A phenylalanine sits in a loop just one residue from the end of our target's chain, at a site that mixes nonpolar side chains with charged ones. The target is the urease accessory protein UreG from Salinigranum, possibly a single domain of it.

Target sequence: MSRTERENEDATRPRSYRDVPVVGIGGPVGSGKTSLIERLVPHLKTDDRTIGLIANDILTQEDANVLKESFAGEIPDDLVQGVETGACPHTGIREDPTMNLDKVTEYAQNYPELDLVLLESGGDNLAATFNPELADYFIYVISVAEGDDIPRKRGPGVVDCDLLVINKTDLAPHVGADLDVMERDTEEVRNGRPYVLTNCKEESGIEEVAAHVEREVLFA

Starting minibinder, 66 residues: GNGKPYTQKEIKEILFIIHKIRKWTEYYGKVYKSPLGTQEDLEHIAGFIAMIIQDLKNAIDRADNR

The two are predicted to dock like this:
């Protein structure tokens, strides 16, 4: 293909959500999703990457405001936005992604250098976890504080996410959780898919989560 | 192609598109097996897969003709 033909082909559509990797971060309330994002972003920005953040908040903009405060002066406010989503009336296997995709497209058009979007999903909406229209890579966050039996219950988020994060590992002795049991059960139900143990306050395991995103989404 | 090796930027773009094809194909399979999945859902997903395959072709063509 000649230079002229390549240039004409390159001008066929504007940049949109299709051009930007989106990592979805889901899991139960209290699992540490927002804290994970707060610790993860500095590890992902080490290569001068431009990163956008979306927080799904069903009723308010509170999660987006927390993230804006955390990254003031580091990420422009218009790359940290909330999306207020309602319950999808359709099915239990997918959610209407339109508002999130429009926001990613807005980011991509306003910031041509955008490299990555991290999307925090509201609550425990497992349909969003499985829909590639919403995100290209799914991190599911569970907490040791909720018990060591979560992996063996074989919930879809635990089984089918691209990366499982088992957070708050420092609390295991305080809640009587057995991390060896959790790891054994996790390995059994995930059939070789990865998991990482984290403690976001101590930044334990965060570098490993970032490495998964870099290798499997950004191909760095 | 032009006989030059692909740049790192070109490789990453192509690998990302291949990743999307894999994820969407897996999703097609989940919807196909689901009692809630409809033929309309499968046709919608197949249309997206076709579009992403065209994105792959275009990215390869751009890299080959740089």
């Amino acid at each position: 293909m000649s230079r002229t033909e390549r240039e004409n082909e390159d001008a066929t559509r504007p940049r949109s959500y299709r051009d930007v990797p989106v990592v979805g971060i889901g899991g139960p309330v209290g699992s540490g999703k927002t804290s994970l994002i707060e610790r993860l972003v500095p590890h992902l920005k080490t290569d001068d990457r431009t990163i956008g953040l979306i927080a799904n908040d069903i009723l308010t903009q509170e999660d987006a405001n927390v993230l804006k405060e955390s990254f003031a002066g580091e990420i422009p406010d218009d790359l940290v936005q909330g999306v207020e989503t309602g319950a999808c009336p359709h099915t239990g296997i997918r959610e209407d992604p339109t508002m999130n995709l429009d926001k990613v497209t807005e980011y991509a058009q306003n910031y041509p250098e955008l490299d990555l979007v991290l999307l925090e999903s509201g609550g425990d909406n497992l349909a969003a976890t499985f829909n590639p229209e919403l995100a290209d890579y799914f991190i599911y966050v569970i907490s040791v504080a909720e018990g060591d039996d979560i992996p063996r219950k074989r919930g879809p988020g635990v089984v089918d996410c691209d990366l499982l994060v088992i957070n708050k590992t420092d609390l295991a002795p305080h809640v009587g959780a057995d991390l060896d049991v959790m790891e054994r059960d996790t390995e059994e139900v995930r059939n070789g898919r990865p998991y990482v143990l984290t403690n976001c306050k101590e930044e334990s395991g965060i570098e490993e989560v970032a490495a998964h995103v870099e290798r499997e989404v950004l191909f760095a | 192609g032009n006989g030059k090796p692909y740049t790192q930027k070109e490789i990453k773009e192509i690998l990302f598109i291949i990743h999307k094809i894999r994820k969407w194909t897996e999703y097609y399979g989940k919807v196909y097996k689901s009692p809630l999945g409809t033929q309309e859902d499968l046709e919608h997903i197949a249309g997206f897969i076709a579009m992403i395959i065209q994105d792959l072709k275009n990215a390869i063509d751009r890299a080959d003709n740089r």

Every structure and binding effect here is predicted by computer, and none is measured at the bench. That phenylalanine is the target's Phe219, and the binder faces the site with two helices. Each step mutates the reference, meaning the best binder so far, and is compared with it.

## Step 1: Positions 23 and 62

We begin with p.Lys23Glu/p.Arg62Pro. Both old residues form salt bridges with the target: Lys23, in the first helix, with Asp162, and Arg62, in the second, with Asp10. Lys23 also lies near the target's like-charged Arg193.

The variant ranks far lower, and the model cannot place it reliably. Glutamate may repel Asp162 and proline may disrupt the helix, but we cannot separate the two effects.

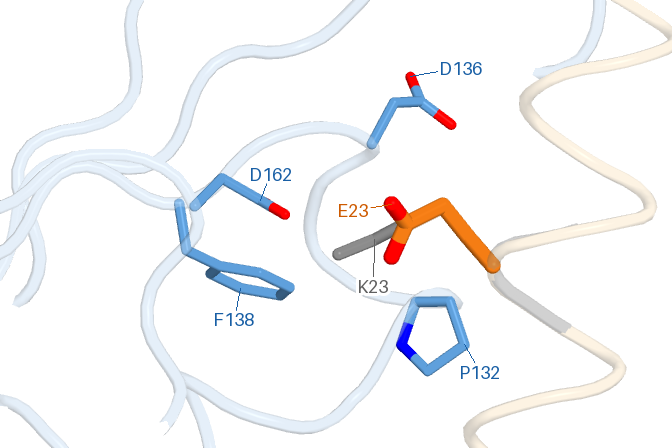
The p.Lys23Glu variant is overlaid on the reference pose, with the old side chain gray, the new one orange, and target residues including Asp136 and Asp162 blue. The close-ups each come from a single predicted structure, whose polar contacts are dashed; the text follows the consensus of the predictions, so the two can differ.

## Step 2: Positions 36 and 62

In p.Leu36Phe/p.Arg62His, Leu36 is a loop residue with no lasting target contact, while Arg62 pairs with the target's Asp10.

The ranking is essentially unchanged, and we keep the reference. Neither new residue holds on to the target, so the Asp10 bridge appears dispensable.

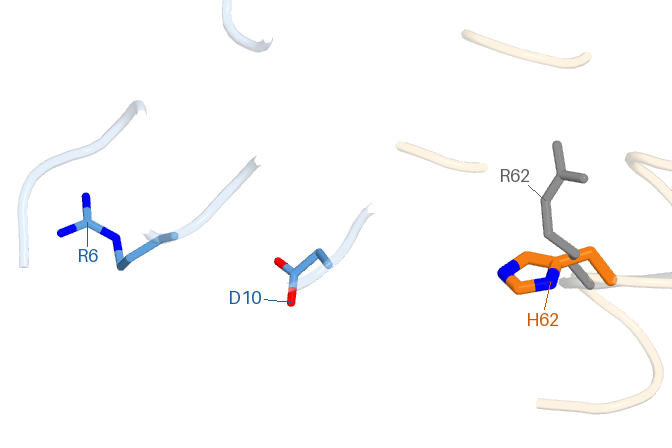
Here p.Arg62His appears with the target's Arg6 and Asp10.

## Step 3: Position 23

Now p.Lys23Phe, on its own, replaces the lysine that bridges to the target's Asp162.

By the model, this design is far less likely to bind, and it has no dependable pose. With glutamate and phenylalanine both faring badly, the likely requirement is a positive charge facing Asp162.

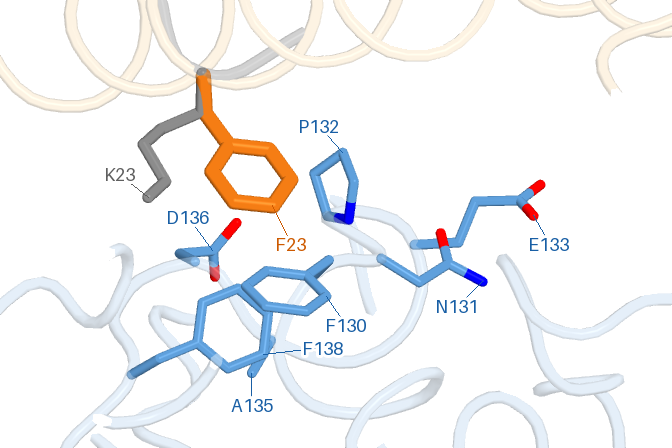
The p.Lys23Phe variant is overlaid on the reference pose near the target's Pro132, Asp136 and Phe138.

## Step 4: Positions 27 and 65

Next comes p.Tyr27Phe/p.Asn65Arg. Tyr27, in the first helix, rests against the target's Asn131 and Pro132; Asn65, near the binder's end, has no stable partner.

The pair ranks lower. Phe27 keeps Pro132 but trades Asn131 for Arg94, and Arg65 finds no partner. The binder's Phe16, Val31 and His44 gain contacts with the target's Asp19, Ile93 and Arg94, respectively. Tyrosine's hydroxyl may suit this polar patch, though its removal is not tested alone.

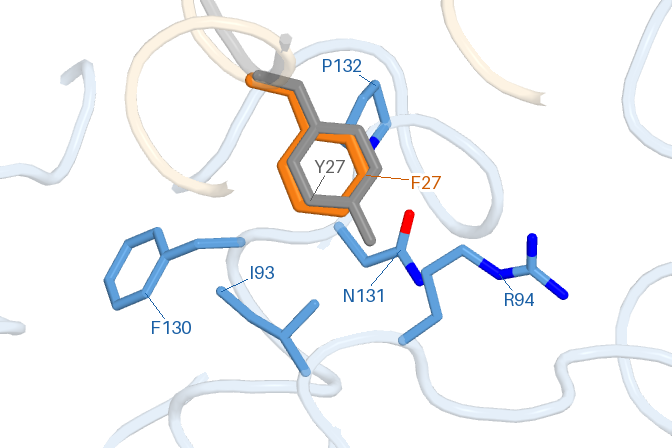
We see p.Tyr27Phe beside the target's Arg94, Asn131 and Pro132.

## Step 5: Position 20

With p.Lys20Gln we change a first-helix lysine that hydrogen-bonds to the backbone of the target's Arg18.

This variant ranks far lower, with no trustworthy placement. Glutamine can donate hydrogen bonds too, so lysine's reach, or its charge near the target's Asp136, probably matters.

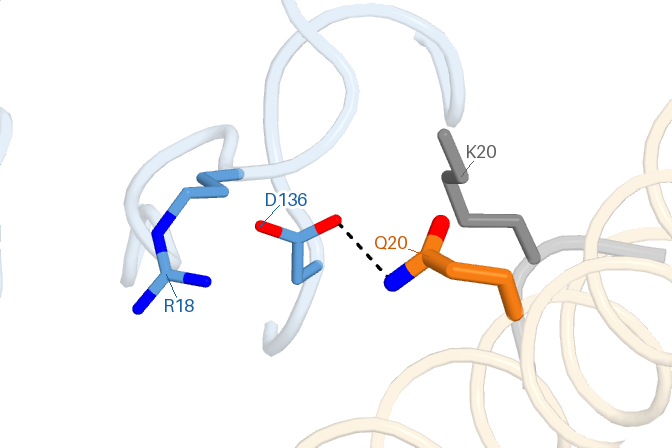
This view shows p.Lys20Gln with the target's Arg18 and Asp136.

## Step 6: Positions 15 and 37

Consider p.Leu15Val/p.Gly37Ser. Leu15, in the first helix, leans on the target's Phe219, and Gly37 is a loop residue without a regular target contact.

Binding becomes far less likely in the model, and the pose is uncertain. Valine may be too short for the ring, or the loop may need glycine's flexibility.

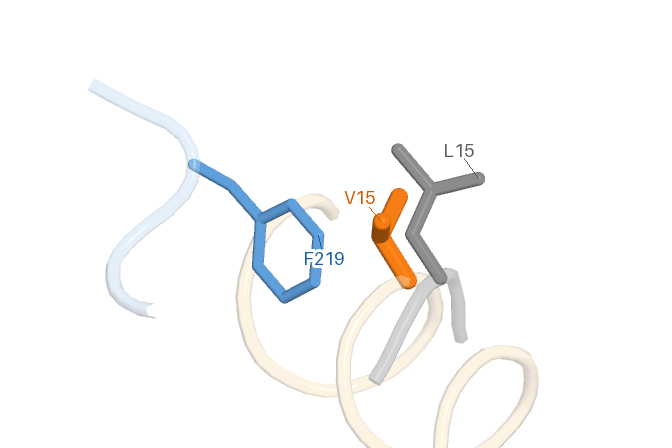
Here p.Leu15Val is drawn with the target's Phe219.

## Step 7: Positions 12 and 61

We turn to p.Lys12Ile/p.Asp61Thr. Lys12, in the first helix, lies against the target's Phe219; Asp61, in the second, makes no persistent target contact.

The design ranks far lower and finds no convincing pose. A short, branched isoleucine may poorly replace lysine's flexible, charged chain, although Thr61 could also contribute.

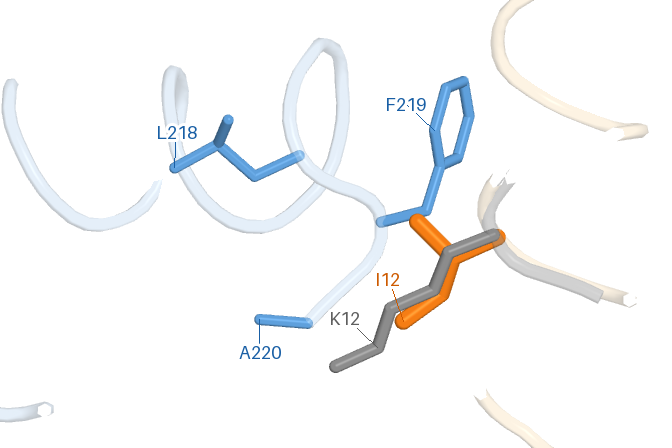
The p.Lys12Ile variant is overlaid on the reference pose by the target's Leu218, Phe219 and Ala220.

## Step 8: Positions 15 and 16

In p.Leu15Ile/p.Phe16Tyr, both old residues touch the target's Phe219. Phe16 also nestles against its Val20, Pro21 and Asp136.

The model rates this pair far less likely to bind and leaves its position unresolved. An added hydroxyl may not fit the largely nonpolar niche, and isoleucine's branching may disturb the packing next door.

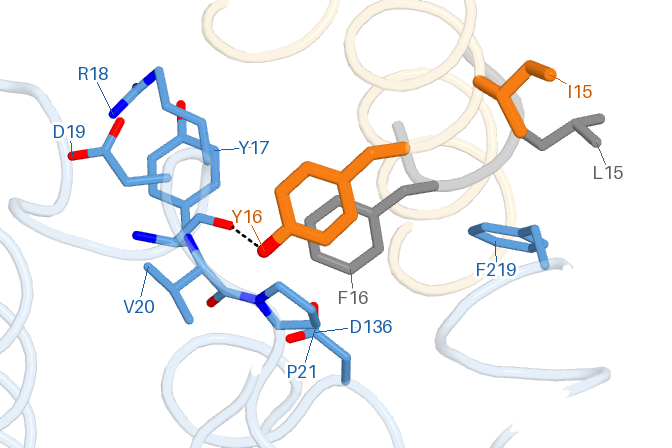
Both p.Leu15Ile and p.Phe16Tyr appear with the target's Val20, Pro21, Asp136 and Phe219.

## Step 9: Positions 15 and 55

Now take p.Leu15Ile/p.Asp55Val. Leu15 contacts the target's Phe219, and Asp55, in the second helix, forms a salt bridge with its Arg18.

The result ranks lower. The binder shifts, with Ile15 still on Phe219 and Val55 against the target's Arg13 and Tyr17. The binder's Phe16 reaches the target's Asp19, while Lys20 meets Tyr17 and nears the like-charged Arg18. Losing the bridge may contribute. Since Ile15 permits a pose here, suspicion in step 8 leans toward Tyr16.

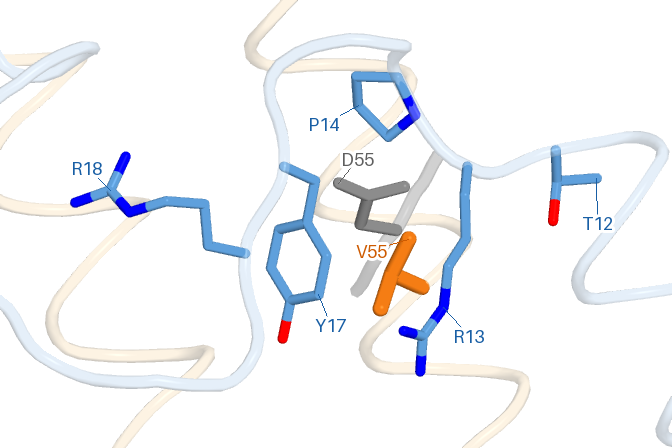
We see p.Asp55Val with the target's Arg13, Tyr17 and Arg18.

## Step 10: Positions 16 and 30

The mutations p.Phe16Val/p.Lys30Met both lie in the first helix. Phe16 fits among the target's Val20, Pro21, Asp136 and Phe219, and Lys30 bridges to its Asp160.

This design ranks far lower, without a settled pose. Valine probably underfills the niche, and methionine cannot form the salt bridge; either could matter.

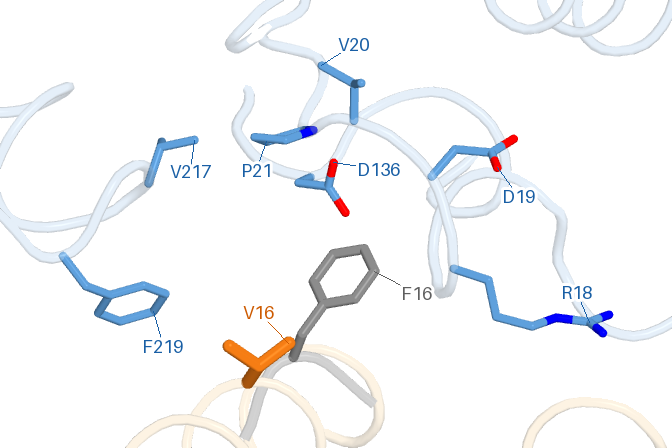
This view shows p.Phe16Val with the target's Val20, Pro21, Asp136 and Phe219.

## Step 11: Position 12

A single mutation, p.Lys12Arg, replaces the lysine lying along the target's Phe219.

It ranks higher, and we carry it forward as the new reference. Arg12 keeps that contact, and the binder's His44 now touches the target's Arg94. Arginine retains the charge and long chain, and its flat guanidinium group may sit better against an aromatic ring.

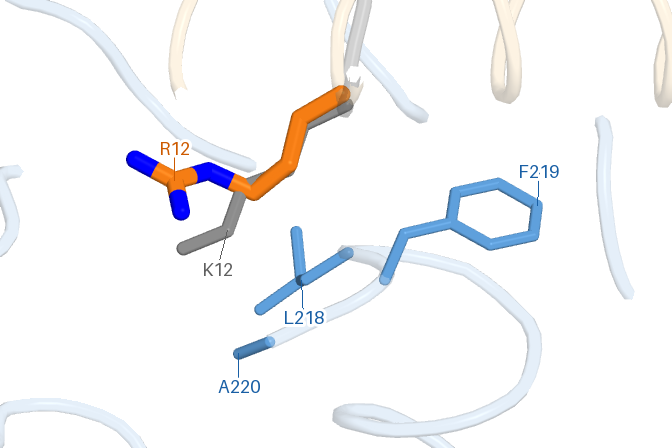
Here p.Lys12Arg appears with the target's Leu218, Phe219 and Ala220.

## Step 12: Positions 30 and 55

Next is p.Lys30Arg/p.Asp55Ser. In the current reference, Lys30 pairs with the target's Asp160, and Asp55 with its Arg13 and Arg18.

By the model, the variant is less likely to bind. Neither new residue keeps a stable target contact, so the lost salt bridges are a plausible cause, even though position 30 stays positive.

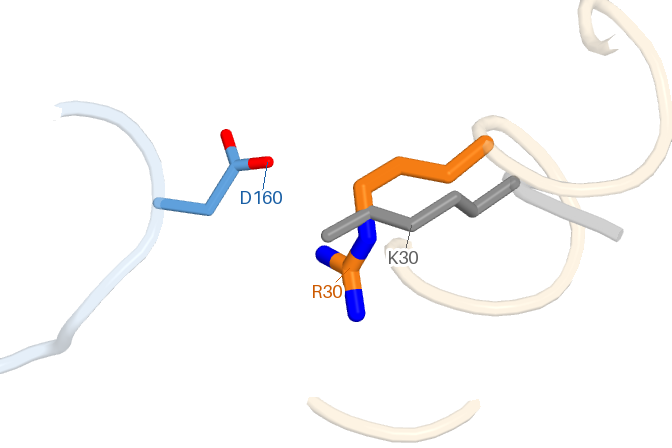
We see p.Lys30Arg with the target's Asp160.

## Step 13: Positions 48 and 65

Both mutations in p.Phe48Glu/p.Asn65Trp fall in the second helix. Phe48 touches the target's Tyr17 and Glu133, while Asn65 has no regular partner.

The pair ranks higher and becomes the reference. Neither new residue makes a lasting target contact. Elsewhere, the binder's Arg12 gains a hydrogen bond to the backbone of the target's Phe219, and Tyr27 now touches and hydrogen-bonds to the target's Glu133. Removing the bulky Phe48 may let these settle, but the effect is indirect and neither mutation can take sole credit.

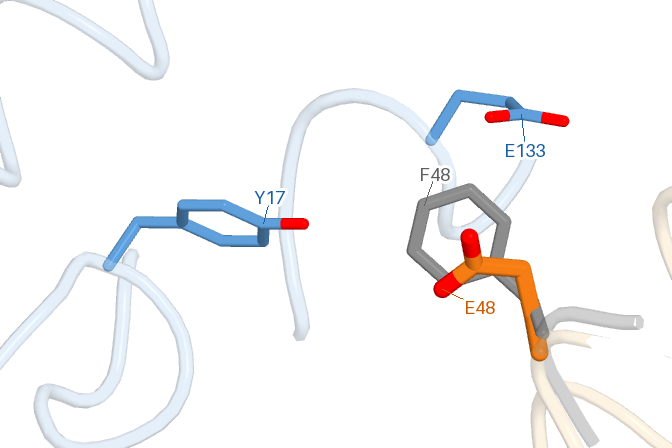
This view shows p.Phe48Glu with the target's Tyr17 and Glu133.

## Step 14: Positions 15 and 27

In p.Leu15Phe/p.Tyr27Asn, Leu15 meets the target's Phe219. Tyr27 covers the target's Asn131, Pro132 and Glu133, hydrogen-bonding to the last.

The ranking falls far lower. Phe15 still touches Phe219, but Asn27 retains only Pro132, and the binder's Asp41 stops resting against the target's Arg94. Asparagine probably lacks tyrosine's surface and reach, though the larger Phe15 may share responsibility.

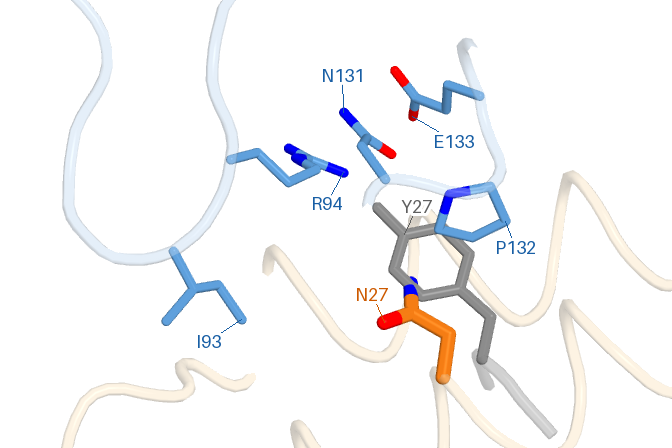
Here p.Tyr27Asn appears with the target's Asn131, Pro132 and Glu133.

## Step 15: Positions 31 and 41

We move to p.Val31Leu/p.Asp41Phe. Val31, in the first helix, touches the target's Ile93; Asp41, in the second, lies against its Arg94 in a salt bridge.

The model finds binding far less likely and offers no reliable pose. Phenylalanine cannot pair charges with Arg94, and both larger side chains may crowd this target loop.

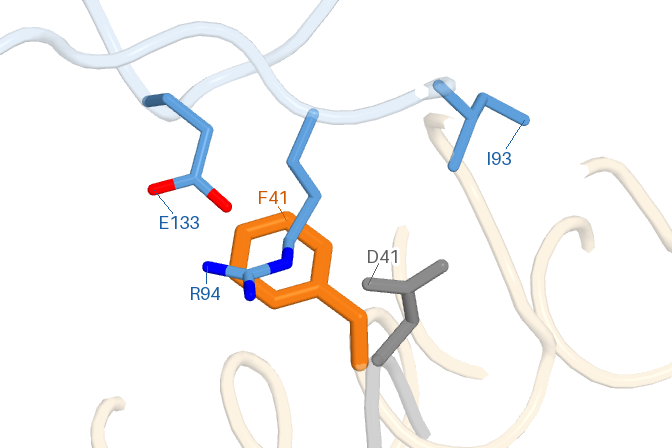
The p.Asp41Phe variant is overlaid on the reference pose by the target's Ile93, Arg94 and Glu133.

## Step 16: Positions 15 and 30

With p.Leu15Glu/p.Lys30Ala, we change the leucine on the target's Phe219 and a lysine that now only grazes its Ile93 and Asp160.

This variant ranks far lower. Glu15 still meets Phe219, and Ala30 has no stable partner. The binder's His44 gains contact with the target's Glu133, but Arg12 and Tyr27 lose their hydrogen bonds, and Lys20 leaves the target's Asp136. Given Lys30's faint contacts, a carboxylate against the nonpolar ring is the likelier cause.

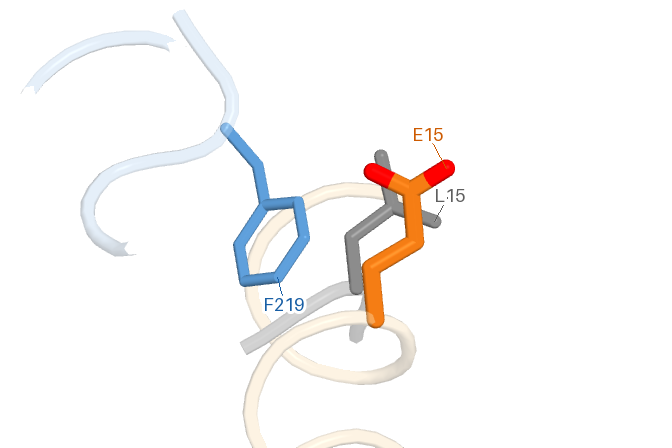
We see p.Leu15Glu with the target's Phe219.

## What the target asks of a binder

The best design comes from step 13 and carries p.Lys12Arg/p.Phe48Glu/p.Asn65Trp. It ranks far higher than the start, with a confidently predicted interface.

Final sequence: GNGKPYTQKEIREILFIIHKIRKWTEYYGKVYKSPLGTQEDLEHIAGEIAMIIQDLKNAIDRADWR

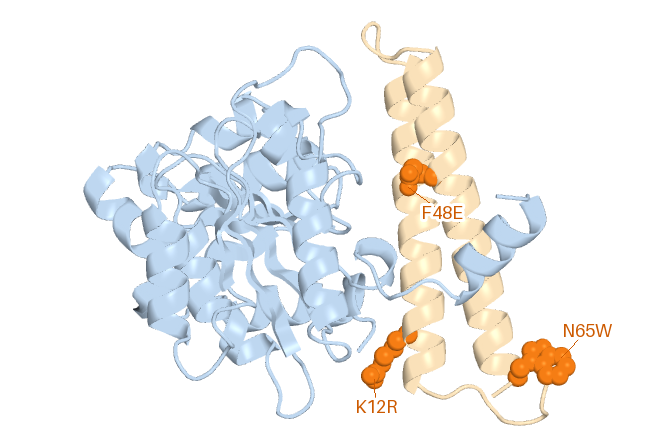
The final complex shows the target in pale blue, the binder in pale orange, and side chains that differ from the start as orange spheres.

The predictions favor a first helix that surrounds the target's Phe219 with arginine at 12, leucine at 15, phenylalanine at 16 and the untested His19, which also hydrogen-bonds to the backbone of the target's Asp136. They favor lysine at 20 for the target's Arg18 backbone and lysine at 23 for its Asp162. Further along, the binder's aromatic Trp24 and Tyr27 cover the target's Pro132 and Glu133, and Val31 meets its Ile93.

On the second helix, the model favors aspartates at 41 and 55, facing the target's Arg94 and Arg18. The binder's His44 hydrogen-bonds to the target's Arg94 and Glu133, and Met51 holds its Arg18. Arg62 seems optional, and Glu48 and Trp65 are supported only as a pair.

The clearest predicted warning is against replacing Lys20 or Lys23. Paired mutations also argue, less directly, against reshaping positions 15 and 16, putting an acid on the target's Phe219, stripping Tyr27 of its ring or hydroxyl, or removing the aspartates that face the target's arginines.